Substitutions in a minibinder against a methyltransferase

The target is a class I SAM-dependent methyltransferase from Lachnospiraceae.

Target sequence: MREKTNYGNWDGKGSLLDIGCGAAALTVRCAKAFPEAEITAIDYWGAEWNYAKEQCEKNARAEGVADRISFQKGDAAKMEFADGTFDAAVSNLVFHEVRSAKDKRDVVKEALRVVKKGGVFSFQDMFSQKALYGDMDQFLRELREEGISEVHYIGNLEKKLDFIPGFVTTPWMISGMGILYGKK

Starting minibinder: EEEEEEESEKSIIKLTILTALTTSKDLSEEDIVSVARPFLKYFSNNHDSSVAEAAEKALKEILEEFQ

In silico complex, binder last:
Amino acid sequence: MREKTNYGNWDGKGSLLDIGCGAAALTVRCAKAFPEAEITAIDYWGAEWNYAKEQCEKNARAEGVADRISFQKGDAAKMEFADGTFDAAVSNLVFHEVRSAKDKRDVVKEALRVVKKGGVFSFQDMFSQKALYGDMDQFLRELREEGISEVHYIGNLEKKLDFIPGFVTTPWMISGMGILYGKK
Amino acid sequence: EEEEEEESEKSIIKLTILTALTTSKDLSEEDIVSVARPFLKYFSNNHDSSVAEAAEKALKEILEEFQ
């Protein structure tokens, strides 16, 4: 079995995973921002998943990036990818909704599992809500002890914005919102 | 070597800003800058000048994609 360890830094090329892609807005933005990246995008999508997947593919085609994106049905709590499959991973406002995982920190760890060593990640969720994630300072220490080489957290984004961006439409979306990013 | 490290720093910062931008289709340039500002401040305050430069380049590239 070939070793899957990758010690290189991510240069915007290679493979990127979008976890919980929804209608593919972040997926398409990443494809445009990193024109040499190959993107895999997963979502559960629910009972109408086939239709939702087709809409993602249509959106990507309309934006001219479909050839570099593969959309797949998947469960963020237990993905069917080997350890260290991707050079980069992103996720936006998904981890708190993963019902198959009682501890949402396990979903973050599953996402990090599929990132290559030296690969990069950027996850946004309601990380500062202690009911969901506990003490984030403690969680960051755990991740570092488990071998994540760089992990950073910018919390309480709702307090740092000069205005409420158009994407924030409900009070719960701004409560404890933060971004967890770094290099594995 | 230095170019590869600088490109990697730009890539992670760019990815971070993109992640903070959510599903809204109609983000203005001002909205994008406002979302990016906390990250630019963080990077300029907690890293050397090469990281701050990478952050500025990342924002510029994002704004070009939204135009």

All structures here, and all verdicts on whether binding rises, falls or holds, are computed rather than measured.

Mutant 1 changes binder alanine 20, which grazes target Gln124 and Ile179, to asparagine. With this as the only difference from the starting baseline, would predicted binding remain the same? Result: No, it would decrease. No reliable pose emerges, though a polar amide may be a poor neighbor for the target's isoleucine.

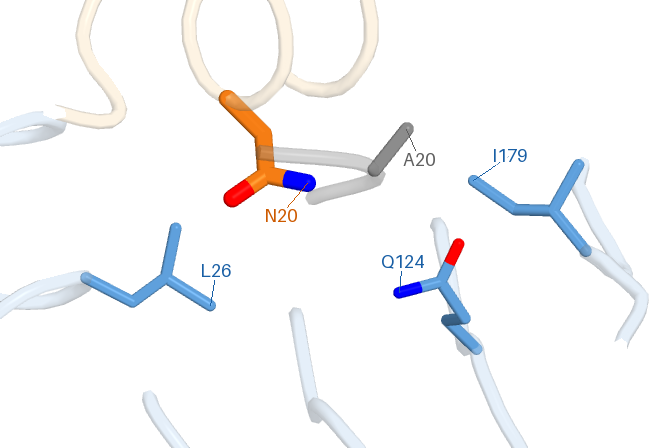
Alanine 20 to asparagine, overlaid on the baseline pose, with the old side chain gray, the new one orange and target Leu26, Gln124 and Ile179 blue. Here and below, any dashes link polar atoms that lie close in one sampled model; some don't hold up in repeat predictions, and the text doesn't count them.

Mutant 2 changes binder glutamate 9, which has no steady target contact, to tryptophan. In what direction, if any, would this move predicted binding? Result: Sharply upward, making this the baseline. The ring rests against target His152 and Tyr181, probably burying aromatic surface that glutamate left unused. Further along the first helix, binder Thr16 replaces Thr19 in hydrogen bonding to target Ser122.

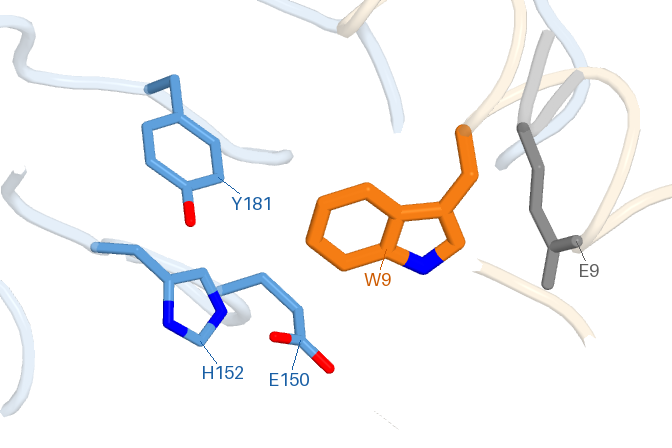
Glutamate 9 to tryptophan, with target Glu150, His152 and Tyr181.

Mutant 3 changes binder tyrosine 42, which lies against target Ile154 and Tyr181 from the second helix, to arginine. Is this expected to increase affinity? Result: No; a decrease is expected. Arginine still touches target Ile154 and hydrogen bonds to Tyr181 and the Tyr153 backbone, but neither it nor binder Trp9 now packs against target Tyr181. Aromatic packing seems worth more here than the new bonds.

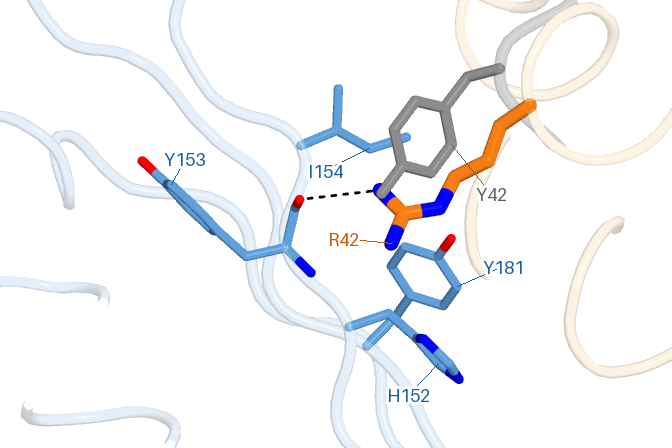
Tyrosine 42 to arginine, with target Tyr153, Ile154 and Tyr181.

Mutant 4 changes binder threonine 19 to histidine and threonine 23 to glutamine. The first sits against target Asn92 and Gln124, while the second brushes the area around Phe167. With only these differences, would predicted binding remain the same? Result: No, it would fall steeply. The binder finds no convincing placement, perhaps because one or both larger side chains fit poorly at this end of the first helix.

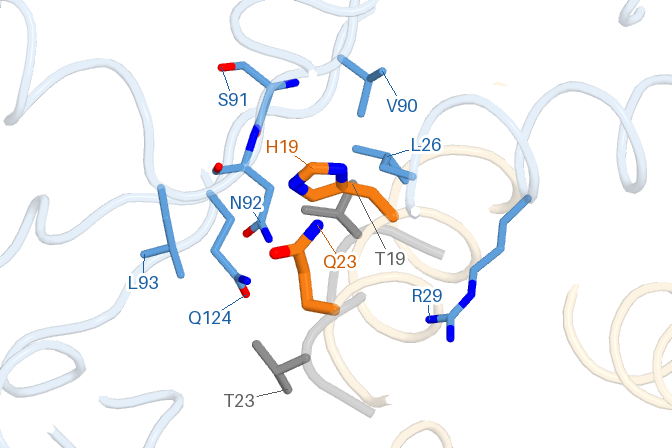
Threonine 19 to histidine and threonine 23 to glutamine, overlaid near target Asn92, Leu93 and Gln124.

Mutant 5 changes binder glutamate 4 to methionine, glutamate 5 to glutamine, and both leucine 21 and glutamate 65 to phenylalanine. On the target, the originals respectively hydrogen bond to Asn9, form a salt bridge with Lys183, make a backbone bond to Arg29, and touch Lys32 and Ala33. Which way, if any, would predicted binding move? Result: Far downward. With no dependable pose, lost polar contacts cannot be told apart from added bulk as the cause.

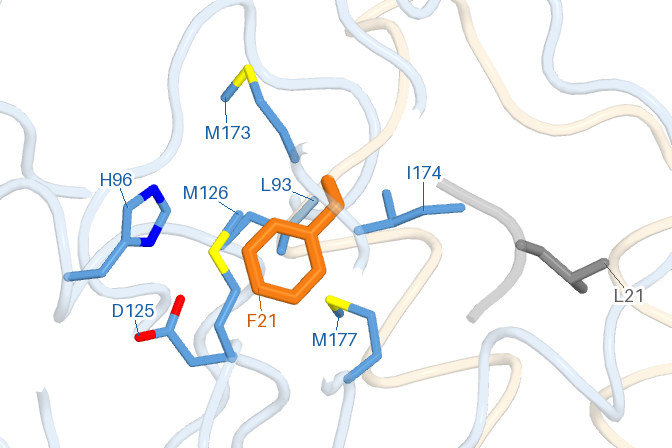
Leucine 21 to phenylalanine, overlaid near target Leu93, His96 and Met126.

Mutant 6 changes binder histidine 47 to serine. This loop histidine leans on target His152 and hydrogen bonds to Tyr181. Is the substitution expected to increase affinity? Result: No; a large decrease is expected. The pose becomes uncertain, and serine is probably too short to make both contacts on the patch that binder Trp9 also covers.

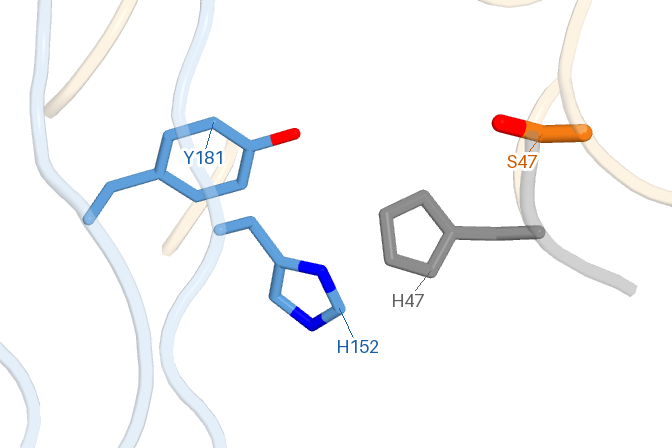
Histidine 47 to serine, with target His152 and Tyr181.

Mutant 7 changes binder glutamate 5 to alanine, serine 11 to aspartate, isoleucine 12 to leucine and leucine 21 to glycine. Their target partners include Lys183, Trp10, Val120 and Arg29, respectively. If nothing else differed, would predicted binding hold? Result: No, it would drop greatly. There is no trustworthy pose to explain why, but a charge beside target aromatics and a helix-loosening glycine are both plausible causes.

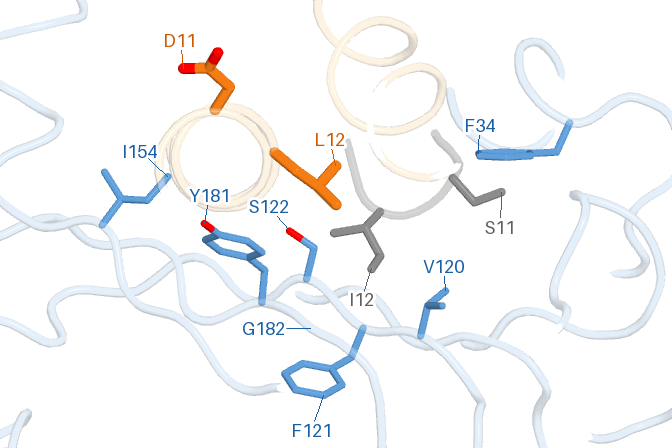
Isoleucine 12 to leucine and serine 11 to aspartate, overlaid near target Phe34, Val120 and Tyr181.

Mutant 8 changes binder leucine 15 to glutamine and leucine 18 to valine. Midway along the first helix, the former nestles among target Leu16, Phe34 and Val90, and the latter meets Arg29, Cys30 and Ala33. In what direction, if any, would predicted binding move? Result: Steeply downward. No clear pose remains. Glutamine likely suits the greasy pocket poorly, though valine's shorter reach could also matter.

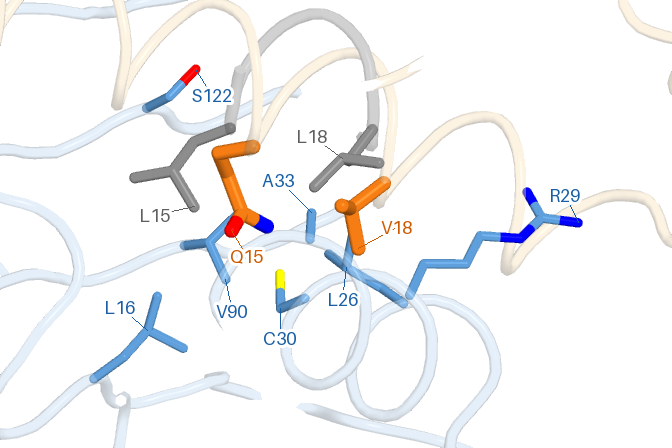
Leucine 15 to glutamine and leucine 18 to valine, overlaid near target Leu16, Cys30 and Val90.

Mutant 9 changes binder serine 11 to asparagine and leucine 15 to methionine. The serine touches target Trp10 and Phe34 and bonds to the Trp10 backbone; the leucine occupies the pocket just described. Is affinity expected to increase? Result: Yes, an increase is expected, and this becomes the baseline. Asparagine preserves serine's contacts, while methionine trades target Leu16 for Val120, Phe121 and Ser122. A flexible nonpolar chain may fill the pocket better, although neither substitution is tested alone.

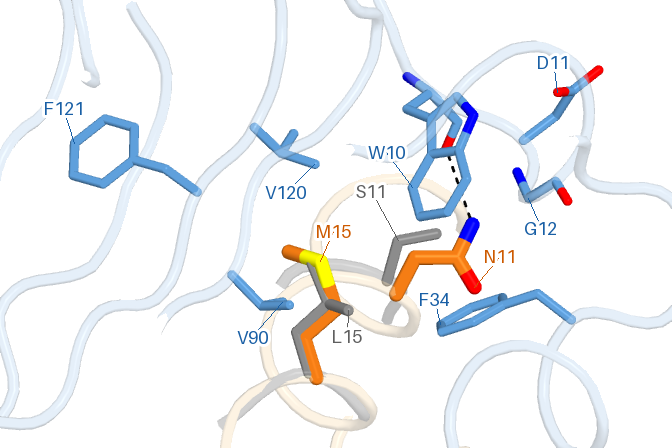
Leucine 15 to methionine and serine 11 to asparagine, with target Trp10, Phe34, Val90 and Val120.

Mutant 10 changes binder serine 44, which has no lasting target contact, to threonine, and glutamate 65, which touches target Lys32 from the third helix, to leucine. With only these differences, would predicted binding remain the same? Result: Yes, roughly, so the baseline stays. Threonine also finds no partner. Leucine adds target Ala33, apparently for little benefit.

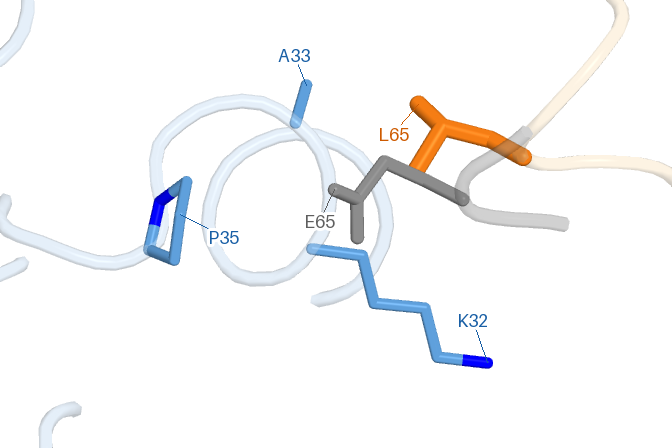
Glutamate 65 to leucine, with target Lys32, Ala33 and Pro35.

Mutant 11 changes binder lysine 14 to valine and leucine 27 to threonine. The lysine lies along target Ala33 and Phe34, bonding to the Ala33 backbone, while the loop leucine touches target Arg29. Which way, if any, would predicted binding move? Result: Strongly downward. The binder's placement is unreliable. Valine cannot supply lysine's side-chain hydrogen bond, but either substitution could be responsible.

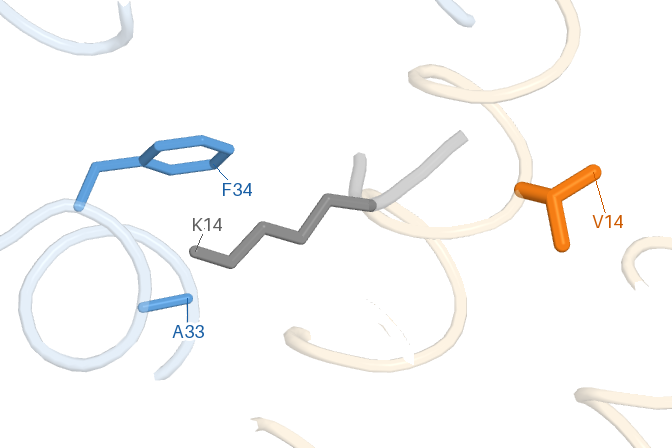
Lysine 14 to valine, overlaid near target Ala33 and Phe34.

Mutant 12 changes binder glutamate 7, which skims target Trp10 and Asp11, to leucine, and threonine 19, against target Asn92 and Gln124, to histidine. Is affinity expected to rise? Result: No; a large decrease is expected. No credible pose appears. Mutant 4 shares this histidine, suggesting, without proving, that its rigid, polar ring fits badly.

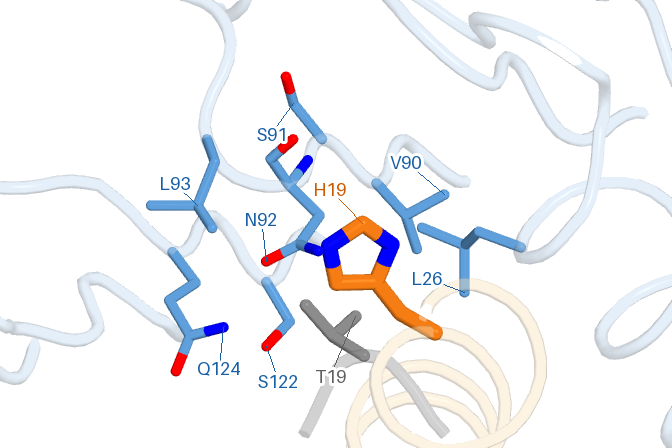
Threonine 19 to histidine, overlaid near target Leu26, Asn92 and Gln124.

Mutant 13 changes binder alanine 20 and serine 24 to valine, serine 34 to alanine and glutamate 65 to leucine. In order, the originals graze target Gln124 and Phe163, make a backbone bond to target Arg29, lack a steady partner, and touch target Lys32. Would predicted binding remain the same? Result: No, it would increase, and all four enter the baseline. Both valines lightly touch target Phe167, the alanine meets target Phe163, and the leucine again adds target Ala33. Better matching of the phenylalanine-rich surface may explain the gain, but no single substitution can claim it.

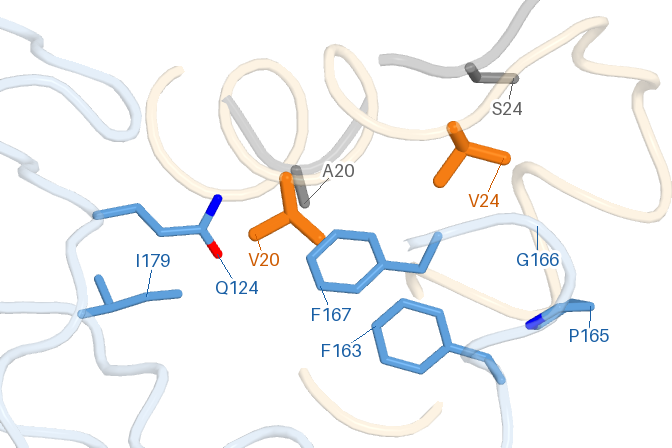
Alanine 20 and serine 24 to valine, with target Phe163, Phe167 and Ile179.

Mutant 14 changes binder threonine 22, which touches target Ala25 and Leu26 and hydrogen bonds to Arg29, to tyrosine. In what direction, if any, would predicted binding move? Result: Far downward. Tyrosine keeps the packing and reaches target Asn92 but loses the hydrogen bond, and binder His47 stops packing against target Tyr181. The site seems to need a compact residue whose hydroxyl can meet the arginine.

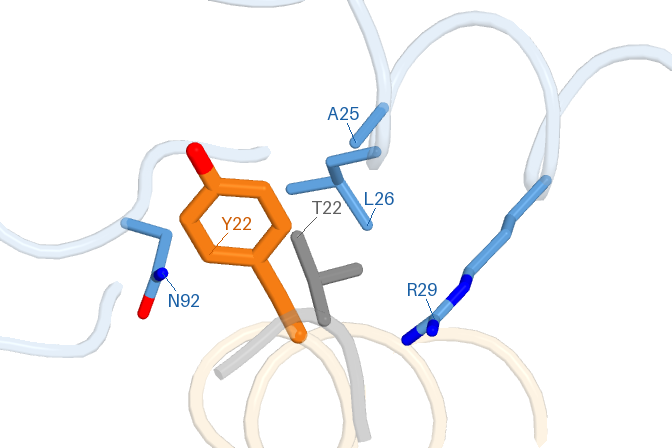
Threonine 22 to tyrosine, with target Ala25, Leu26, Arg29 and Asn92.

Mutant 15 changes binder proline 38, which rests on target Leu161, to valine. Is this expected to increase affinity? Result: Yes, an increase is expected, and valine joins the baseline. It touches target Leu161 and Phe163, while binder Leu27 and Asp31 gain contact with target Ile164. Broader nonpolar contact probably helps, and removing proline may also steady the second helix.

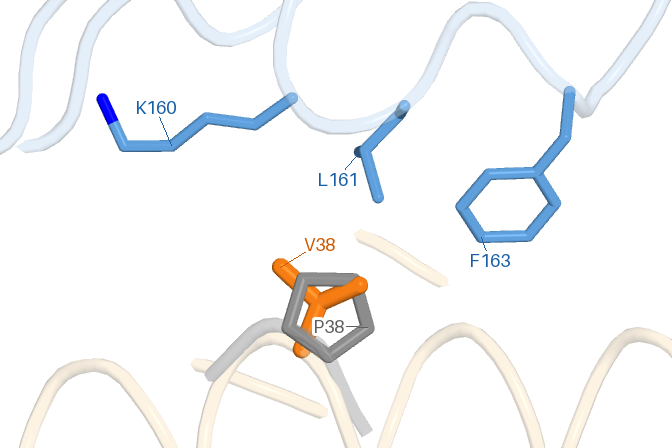
Proline 38 to valine, with target Lys160, Leu161 and Phe163.

Mutant 16 changes binder threonine 19, now against target Leu26 and Asn92, to leucine, and alanine 52, without a steady target contact, to glycine. With only these differences, would predicted binding remain the same? Result: Yes, about the same, so neither is kept. Leucine adds target Ser122, Phe123 and Gln124, so some extra bulk appears to fit here. Glycine gains no contact and might offset a benefit by loosening the third helix.

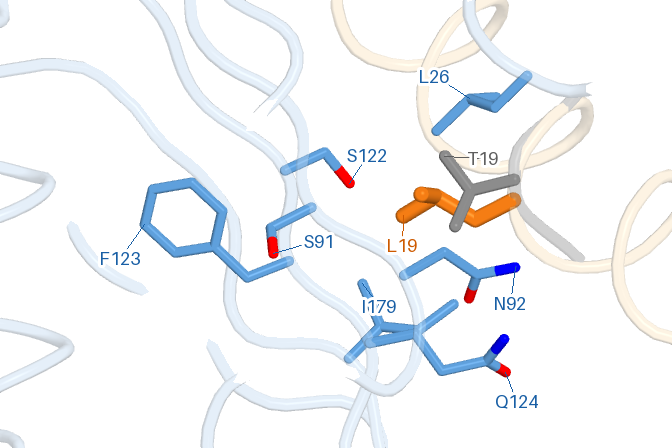
Threonine 19 to leucine, with target Leu26, Asn92, Ser122 and Gln124.

The best design is mutant 15, predicted to bind far better than the start. It carries Trp9, Asn11, Met15, Val20, Val24, Ala34, Val38 and Leu65.

Final sequence: EEEEEEESWKNIIKMTILTVLTTVKDLSEEDIVAVARVFLKYFSNNHDSSVAEAAEKALKEILELFQ

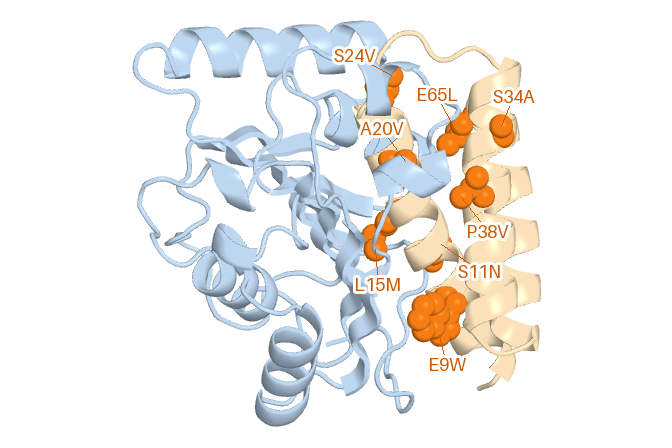
The final complex, with the target pale blue, the binder pale orange and side chains that differ from the start as orange spheres.

The predictions favor a largely nonpolar first helix held by well-placed hydrogen bonds. That means binder Trp9 beside target Tyr181, a hydrophobic residue such as Met15 against target Phe34 and Val90, and compact Thr22 bonding to target Arg29. Binder Asn11 and Lys14 supply bonds to the target backbone, though their individual worth is untested.

They also favor keeping the rings of binder Tyr42 and His47 around target Tyr181, and placing small nonpolar residues toward target Leu161, Phe163 and Phe167: valine at binder position 38 and, on grouped evidence, valine or alanine at 20, 24 and 34. They disfavor asparagine at binder position 20, tyrosine at 22, arginine at 42, serine at 47, and probably glutamine at 15 and histidine at 19.